# Side-chain swaps in an antibody Fv against ThiS

The target is the bacterial thiamine biosynthesis protein ThiS: MSVVLILRKQEFKIEGTITVKEALKRLNLSPESHLVVRNGELLNENDVLRDGDVVKIVPSISGGGR

The starting Fv, numbered sequentially along each chain, is: VH: EVQLVQSGAEVKKPGSSVKVSCKASGGNFRLALDSWVRQAPGQGLEWMGVIIVVLDTANYAQKFQGRVTITADESTSTAYMELSSLRSEDTAVYYCARSDLAAPSVGVLAYWGQGTLVTVSS VL: NFMLTQPHSVSESPGKTVTISCTRSSGSIDLPEVQWYQQRPGSAPTTVIYDDTKRFSGVPDRFSGSIDSSSNSASLTISGLKTEDEADYYCQSDAASEPLTVFGGGTKLTVL

A model of the two together, with the target as the first chain:
Amino acid sequence: MSVVLILRKQEFKIEGTITVKEALKRLNLSPESHLVVRNGELLNENDVLRDGDVVKIVPSISGGGR
Amino acid sequence: EVQLVQSGAEVKKPGSSVKVSCKASGGNFRLALDSWVRQAPGQGLEWMGVIIVVLDTANYAQKFQGRVTITADESTSTAYMELSSLRSEDTAVYYCARSDLAAPSVGVLAYWGQGTLVTVSS
Amino acid sequence: NFMLTQPHSVSESPGKTVTISCTRSSGSIDLPEVQWYQQRPGSAPTTVIYDDTKRFSGVPDRFSGSIDSSSNSASLTISGLKTEDEADYYCQSDAASEPLTVFGGGTKLTVL
Repeated sequence: MSVVLILRKQEFKIEGTITVKEALKRLNLSPESHLVVRNGELLNENDVLRDGDVVKIVPSISGGGR
Repeated sequence: EVQLVQSGAEVKKPGSSVKVSCKASGGNFRLALDSWVRQAPGQGLEWMGVIIVVLDTANYAQKFQGRVTITADESTSTAYMELSSLRSEDTAVYYCARSDLAAPSVGVLAYWGQGTLVTVSS
Repeated sequence: NFMLTQPHSVSESPGKTVTISCTRSSGSIDLPEVQWYQQRPGSAPTTVIYDDTKRFSGVPDRFSGSIDSSSNSASLTISGLKTEDEADYYCQSDAASEPLTVFGGGTKLTVL
């Protein structure tokens, strides 16, 4: 069983038990520029992902800017 | 179900500013991504920018950077778009459009306001 | 950063099939999702297709969306055309890794 993370049309699988921050780092994604949503709830970087979780990753900062 | 109601039509002089409101009912405003899209007479849709309400962070199309400000007020569930230094070519219908962080597809503008006509003339 | 190019207008007879293209100028069409909107005169746009191929609630199954990786384009196909389908149609897609979006120039569909 794994954690499924979805970014755009891409699907990534990693082992839980893992924080949002560490999961993003393993995917080479910055926690400062990506949001993670589970079951309609916005997660923070310290929330724990467990095997069986399906989460969506949403880019939150423009490369042009702020 | 989310409903978006915008402020009424406005007539402005060149060089002034306009601020259009978009009040939401229903849904979770904090999880909203409120986009602003304009349409000049006889022309297509032009995306202006978006605010991610929970982050209080706006992103703008390069064309409008420096002239547009998008804000949100959680206490009234209202988003605002302000466009400054108005010119005649800014005459358009301005729409607010909404996506949601909790939705299966964050990229879709699922809900639209009725539009606000802004006319810029001397 | 990128443009979405649509034909300016298309026309076809009732009962027939029309395809409206949407070509992305840079970056891959495969990665960011493509949405399609319908706009009738005097009205706000409404969603027809989202996530490349999914019909929005209430949209008839004669509307379909597709992606063609080789031409870096998306398509909206409307079969069994009805006069009520006469409208402007817009594609929309995002920048690859940013919360920025772009609309296509729009296509006027006339049902003759």

All structures and binding outcomes here are computed predictions, and none comes from an assay.

## 1. VH G107→D

The swap VH G107→D, in CDR-H3, makes the modelled interaction weaker than that of the starting design. The glycine has no lasting contact with the target, and the aspartate variant cannot be placed reliably, so the contacts do not explain the loss. The starting design remains the incumbent, the best design so far.

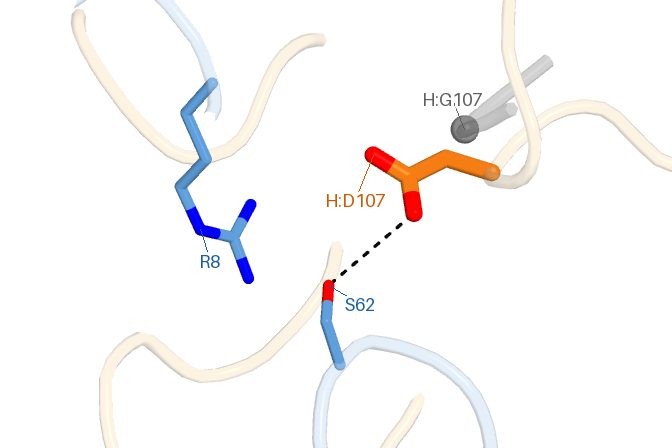
VH G107→D is shown with target R8 and S62, with the old side chain in gray, the new one in orange and target residues in blue. Here and below, any dashes link polar atoms that lie close in one sampled model; the text goes by what most predictions agree on, which may be fewer bonds.

## 2. VL L31→F

VL L31→F, in CDR-L1, is expected to hurt. The leucine rests against target R8 and Q10, whereas the phenylalanine variant has no dependable binding geometry. A rigid aromatic ring may fit poorly where leucine sits, and the incumbent stays.

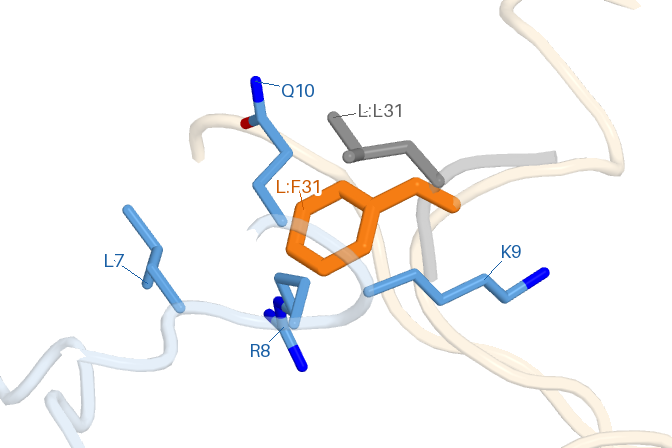
VL L31→F is laid onto the earlier design's pose, beside target L7, R8, K9 and Q10.

## 3. VL D52→Y

With VL D52→Y in CDR-L2, the Fv is a far poorer predicted binder. The aspartate forms a salt bridge with target K9. The variant's placement is uncertain, but tyrosine removes the negative charge and adds bulk, either of which could disrupt the site around the lysine. The aspartate is kept.

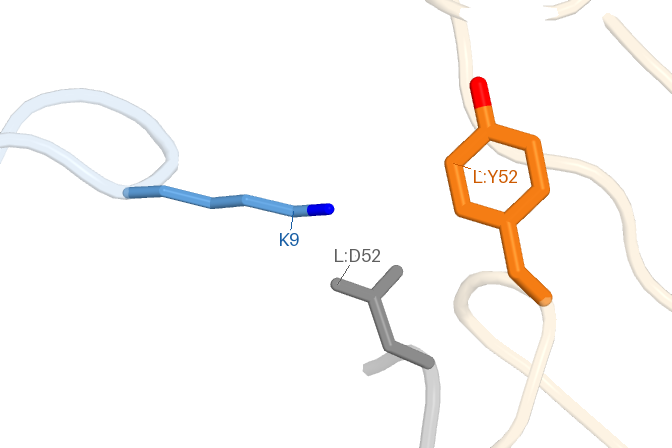
VL D52→Y is shown with target K9.

## 4. VL P99→M

VL P99→M, in CDR-L3, leaves predicted binding about the same. Proline lies against target S60, I61 and S62, while methionine only grazes target V58, P59 and I61. VH I52 loses target S60, and VH N59 trades its hydrogen bond and packing with target S62 for contact with I61. This stretch seems to tolerate rearrangement, but the incumbent stands.

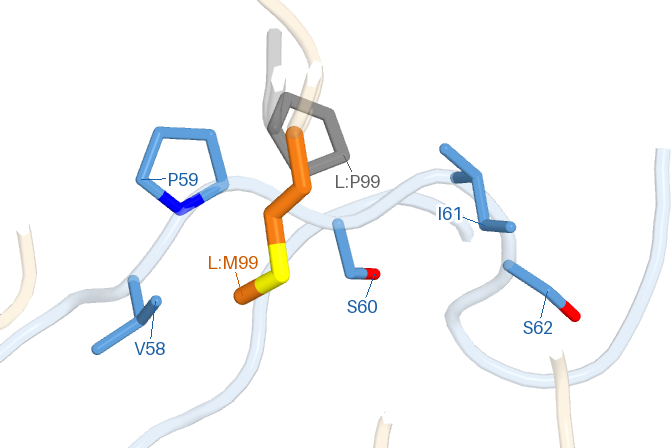
VL P99→M is shown with target V58 through S62.

## 5. VL D94→T

The modelled interaction gets weaker with VL D94→T in CDR-L3. The aspartate makes a salt bridge with target R8, which neutral threonine cannot reproduce. No trustworthy structure emerges for the variant, so the likely cost, too little negative charge around the arginine in this design, is an inference. The swap is dropped.

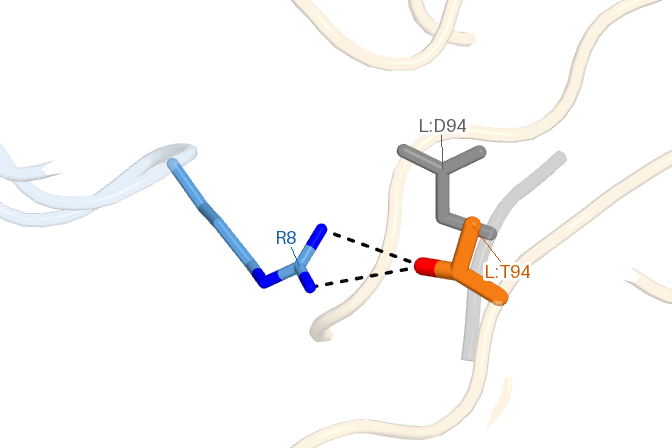
VL D94→T is shown with target R8.

## 6. VH A102→S

VH A102→S, in CDR-H3, is expected to make little difference. Both residues sit against target G40, although neighboring VH A103 loses its backbone hydrogen bond to target K56 in the variant. Either small side chain appears to fit, and the added hydroxyl finds no partner on the target. Alanine stays.

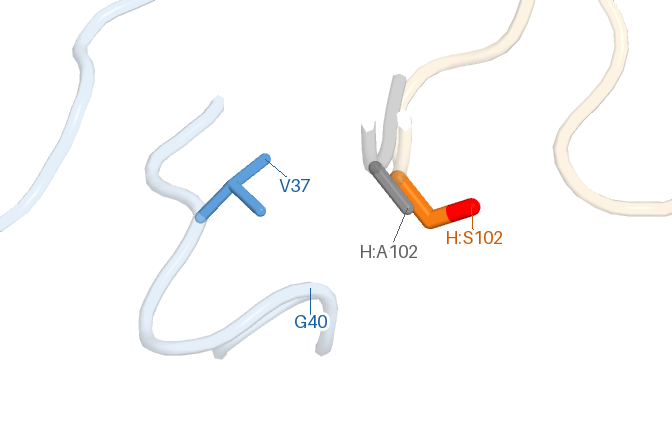
VH A102→S is shown with target V37 and G40.

## 7. VL L31→D

VL L31→D gives a poorer predicted binder. It replaces the leucine that leans on target R8 and Q10 with a short, charged side chain, and the resulting complex is too uncertain to interpret. Since phenylalanine also hurts, leucine's size and aliphatic character may both matter here. Being near a basic target loop is evidently not enough to favor an acid, and the incumbent holds.

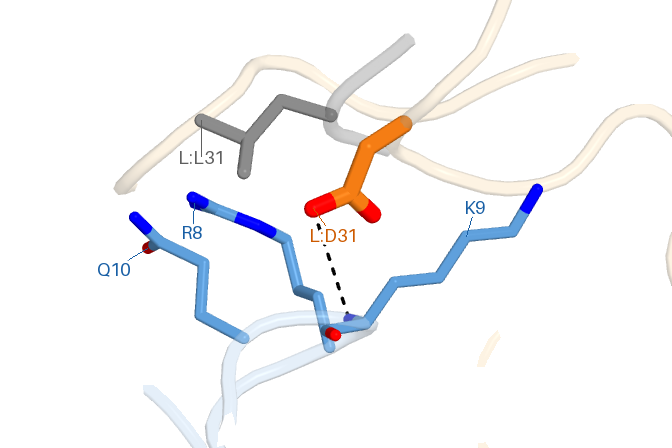
VL L31→D is shown with target R8, K9 and Q10.

## 8. VL P32→A

VL P32→A, in CDR-L1, makes the modelled interaction much stronger. Proline only brushes target R8 and K9, whereas alanine makes a backbone hydrogen bond to K9, and the backbone of VL L31 now bonds to that of K9. Meanwhile, VL D30 loses its backbone bond to target K9, VL E33 its contact with R8, and VH N59 its packing against S62.

Proline restricts the backbone and lacks an amide hydrogen, so removing it plausibly lets the loop settle more favorably against the target. This variant becomes the incumbent.

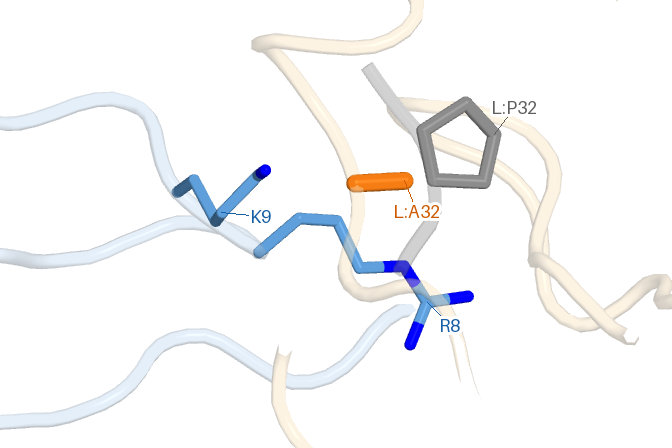
VL P32→A is shown with target R8 and K9.

## 9. VH G107→D

On the incumbent carrying VL A32, VH G107→D is expected to help. Where glycine makes no lasting contact, aspartate forms a salt bridge with target R8. VL D51 gains a salt bridge with target K9, while VL E33 and A96 pick up contacts with R8. VL I29 and A32 lose their backbone bonds to target K9, and VL D52 its packing against it.

The same swap hurts in variant 1, and the backgrounds differ only at VL 32. Alanine there may let target R8 sit where the new aspartate can pair with it. The new incumbent carries both swaps.

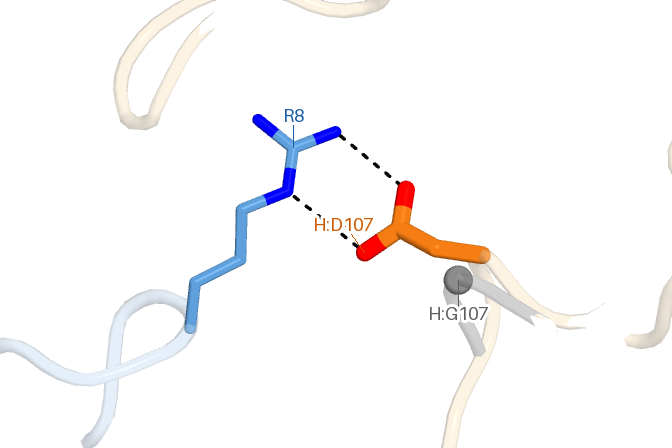
VH G107→D is shown with target R8.

## 10. VL L100→I

Predicted binding holds level with VL L100→I in CDR-L3. Leucine and isoleucine both lie against target S62, suggesting that this contact is insensitive to where the side chain branches. The incumbent keeps leucine.

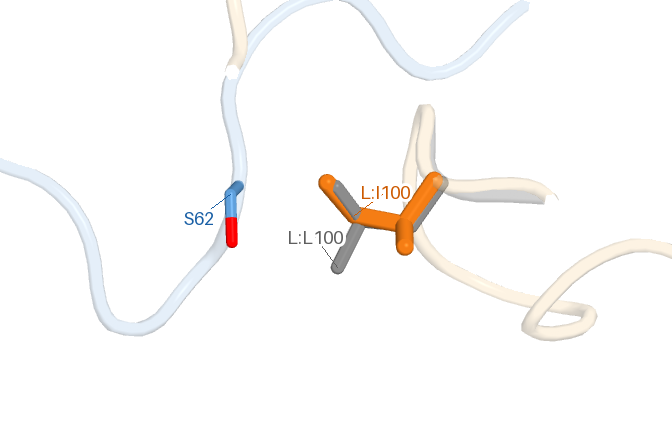
VL L100→I is shown with target S62.

## 11. VH L55→V

VH L55→V, in CDR-H2, yields a better predicted binder. Leucine presses against target L35, while the shorter valine hardly reaches it, and nothing is gained elsewhere. The contacts therefore do not explain the improvement, though a smaller side chain might ease crowding. The swap joins the incumbent.

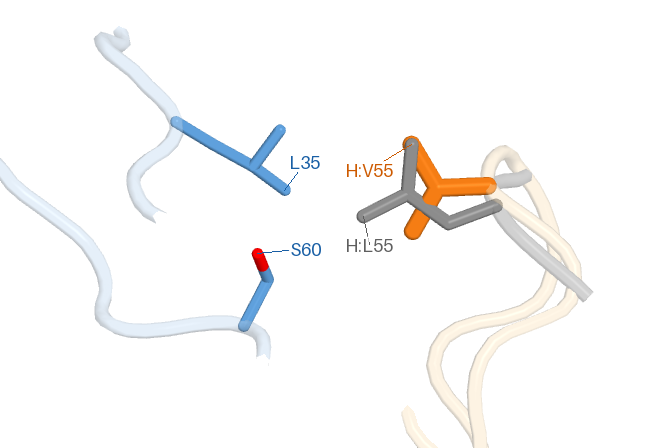
VH L55→V is shown with target L35 and S60.

## 12. VL L100→I

With VH V55 in place, VL L100→I is expected neither to help nor to hurt. Isoleucine again preserves the contact with target S62, as might be expected of a nonpolar residue of equal size. The swap is not carried forward.

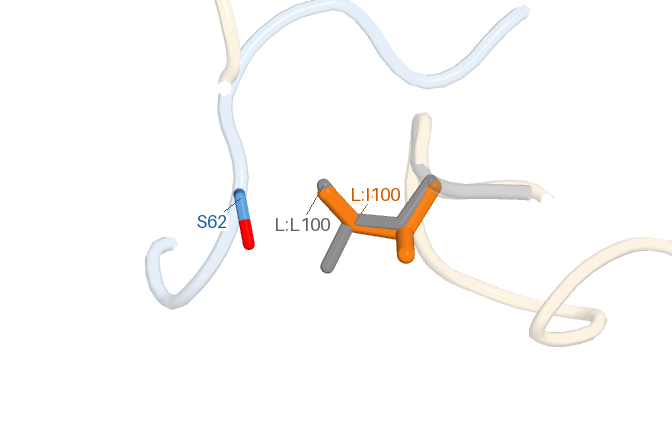
VL L100→I is shown beside target S62.

## 13. VL F56→P

VL F56→P, in CDR-L2, leaves the modelled interaction essentially unchanged. Neither residue stays in touch with the target, which may be why so different a side chain is tolerated. VH L101 loses a backbone hydrogen bond to target K56 at no evident cost. The incumbent remains.

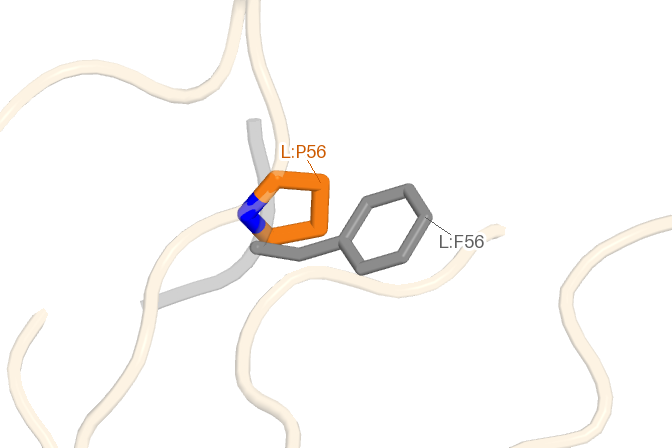
VL F56→P is shown with no target residue close enough to draw.

## 14. VL D94→T

On the current incumbent, VL D94→T gives a comparable predicted binder. Threonine still lies against target R8 and replaces the salt bridge with a hydrogen bond. Around that arginine, VH D107 gains packing and VL A95 a backbone bond, while VL E33 and A96 lose their contacts.

This swap hurts in variant 5. VH D107 may now supply the charge that threonine lacks, although the backgrounds also differ at VL 32 and VH 55. The incumbent keeps its aspartate.

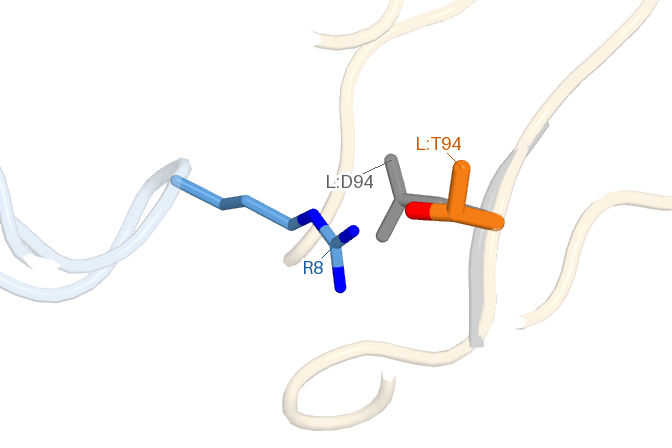
VL D94→T is shown beside target R8.

## 15. VH A32→S

VH A32→S, in CDR-H1, has no clear effect on predicted binding. Neither alanine nor serine holds a contact with the target, and the loss of the backbone bond from VH L101 to target K56 again seems to matter little. The swap is set aside.

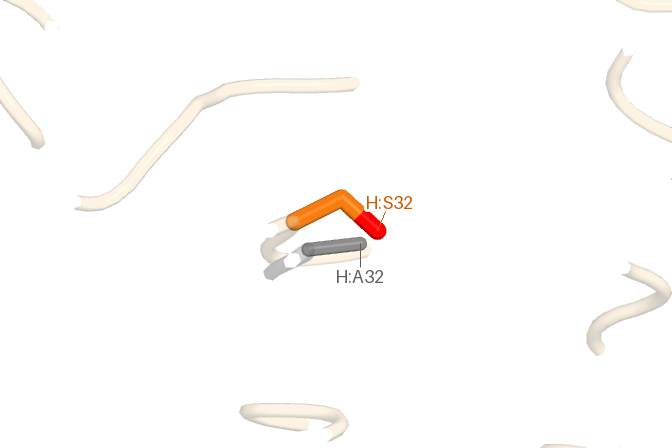
VH A32→S is shown with no target residue near enough to draw.

## The resulting design

The best design overall is variant 11, which carries VL P32→A / VH G107→D / VH L55→V. It is a far better predicted binder than the start, and its interface is modelled with confidence.

Its sequence is: VH: EVQLVQSGAEVKKPGSSVKVSCKASGGNFRLALDSWVRQAPGQGLEWMGVIIVVVDTANYAQKFQGRVTITADESTSTAYMELSSLRSEDTAVYYCARSDLAAPSVDVLAYWGQGTLVTVSS VL: NFMLTQPHSVSESPGKTVTISCTRSSGSIDLAEVQWYQQRPGSAPTTVIYDDTKRFSGVPDRFSGSIDSSSNSASLTISGLKTEDEADYYCQSDAASEPLTVFGGGTKLTVL

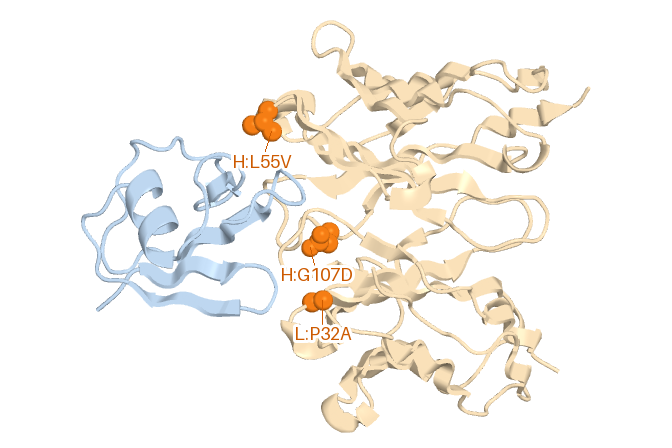
The whole final complex is shown with the target in pale blue, the binder in pale orange and the side chains that differ from the start as orange spheres.

## What ThiS wants from a binder

The predictions favor well-placed acidic side chains around the target's R8–K9 loop. VH D107 and VL D94 pair with R8, while VL D51 and D52 pair with K9. They also strongly favor alanine over proline at VL 32, and VH D107 is expected to help only once that alanine is present.

Elsewhere, the modelled interface relies largely on aliphatic side chains. VH L101 meets target L35 and V58, VH V106 also meets V58, and VH V54 meets L42. Along target S60–S62, VH I52 and T57 and VL P99 and L100 provide packing, while VH N59 and VL E98 add hydrogen bonds. Valine is favored over leucine at VH 55, whereas serine at VH 102, methionine at VL 99 and isoleucine at VL 100 are tolerated without benefit.

The predictions on the starting design argue against tyrosine at VL 52 and against phenylalanine or aspartate at VL 31. They also suggest keeping the charge at VL 94 unless another acid already pairs with target R8.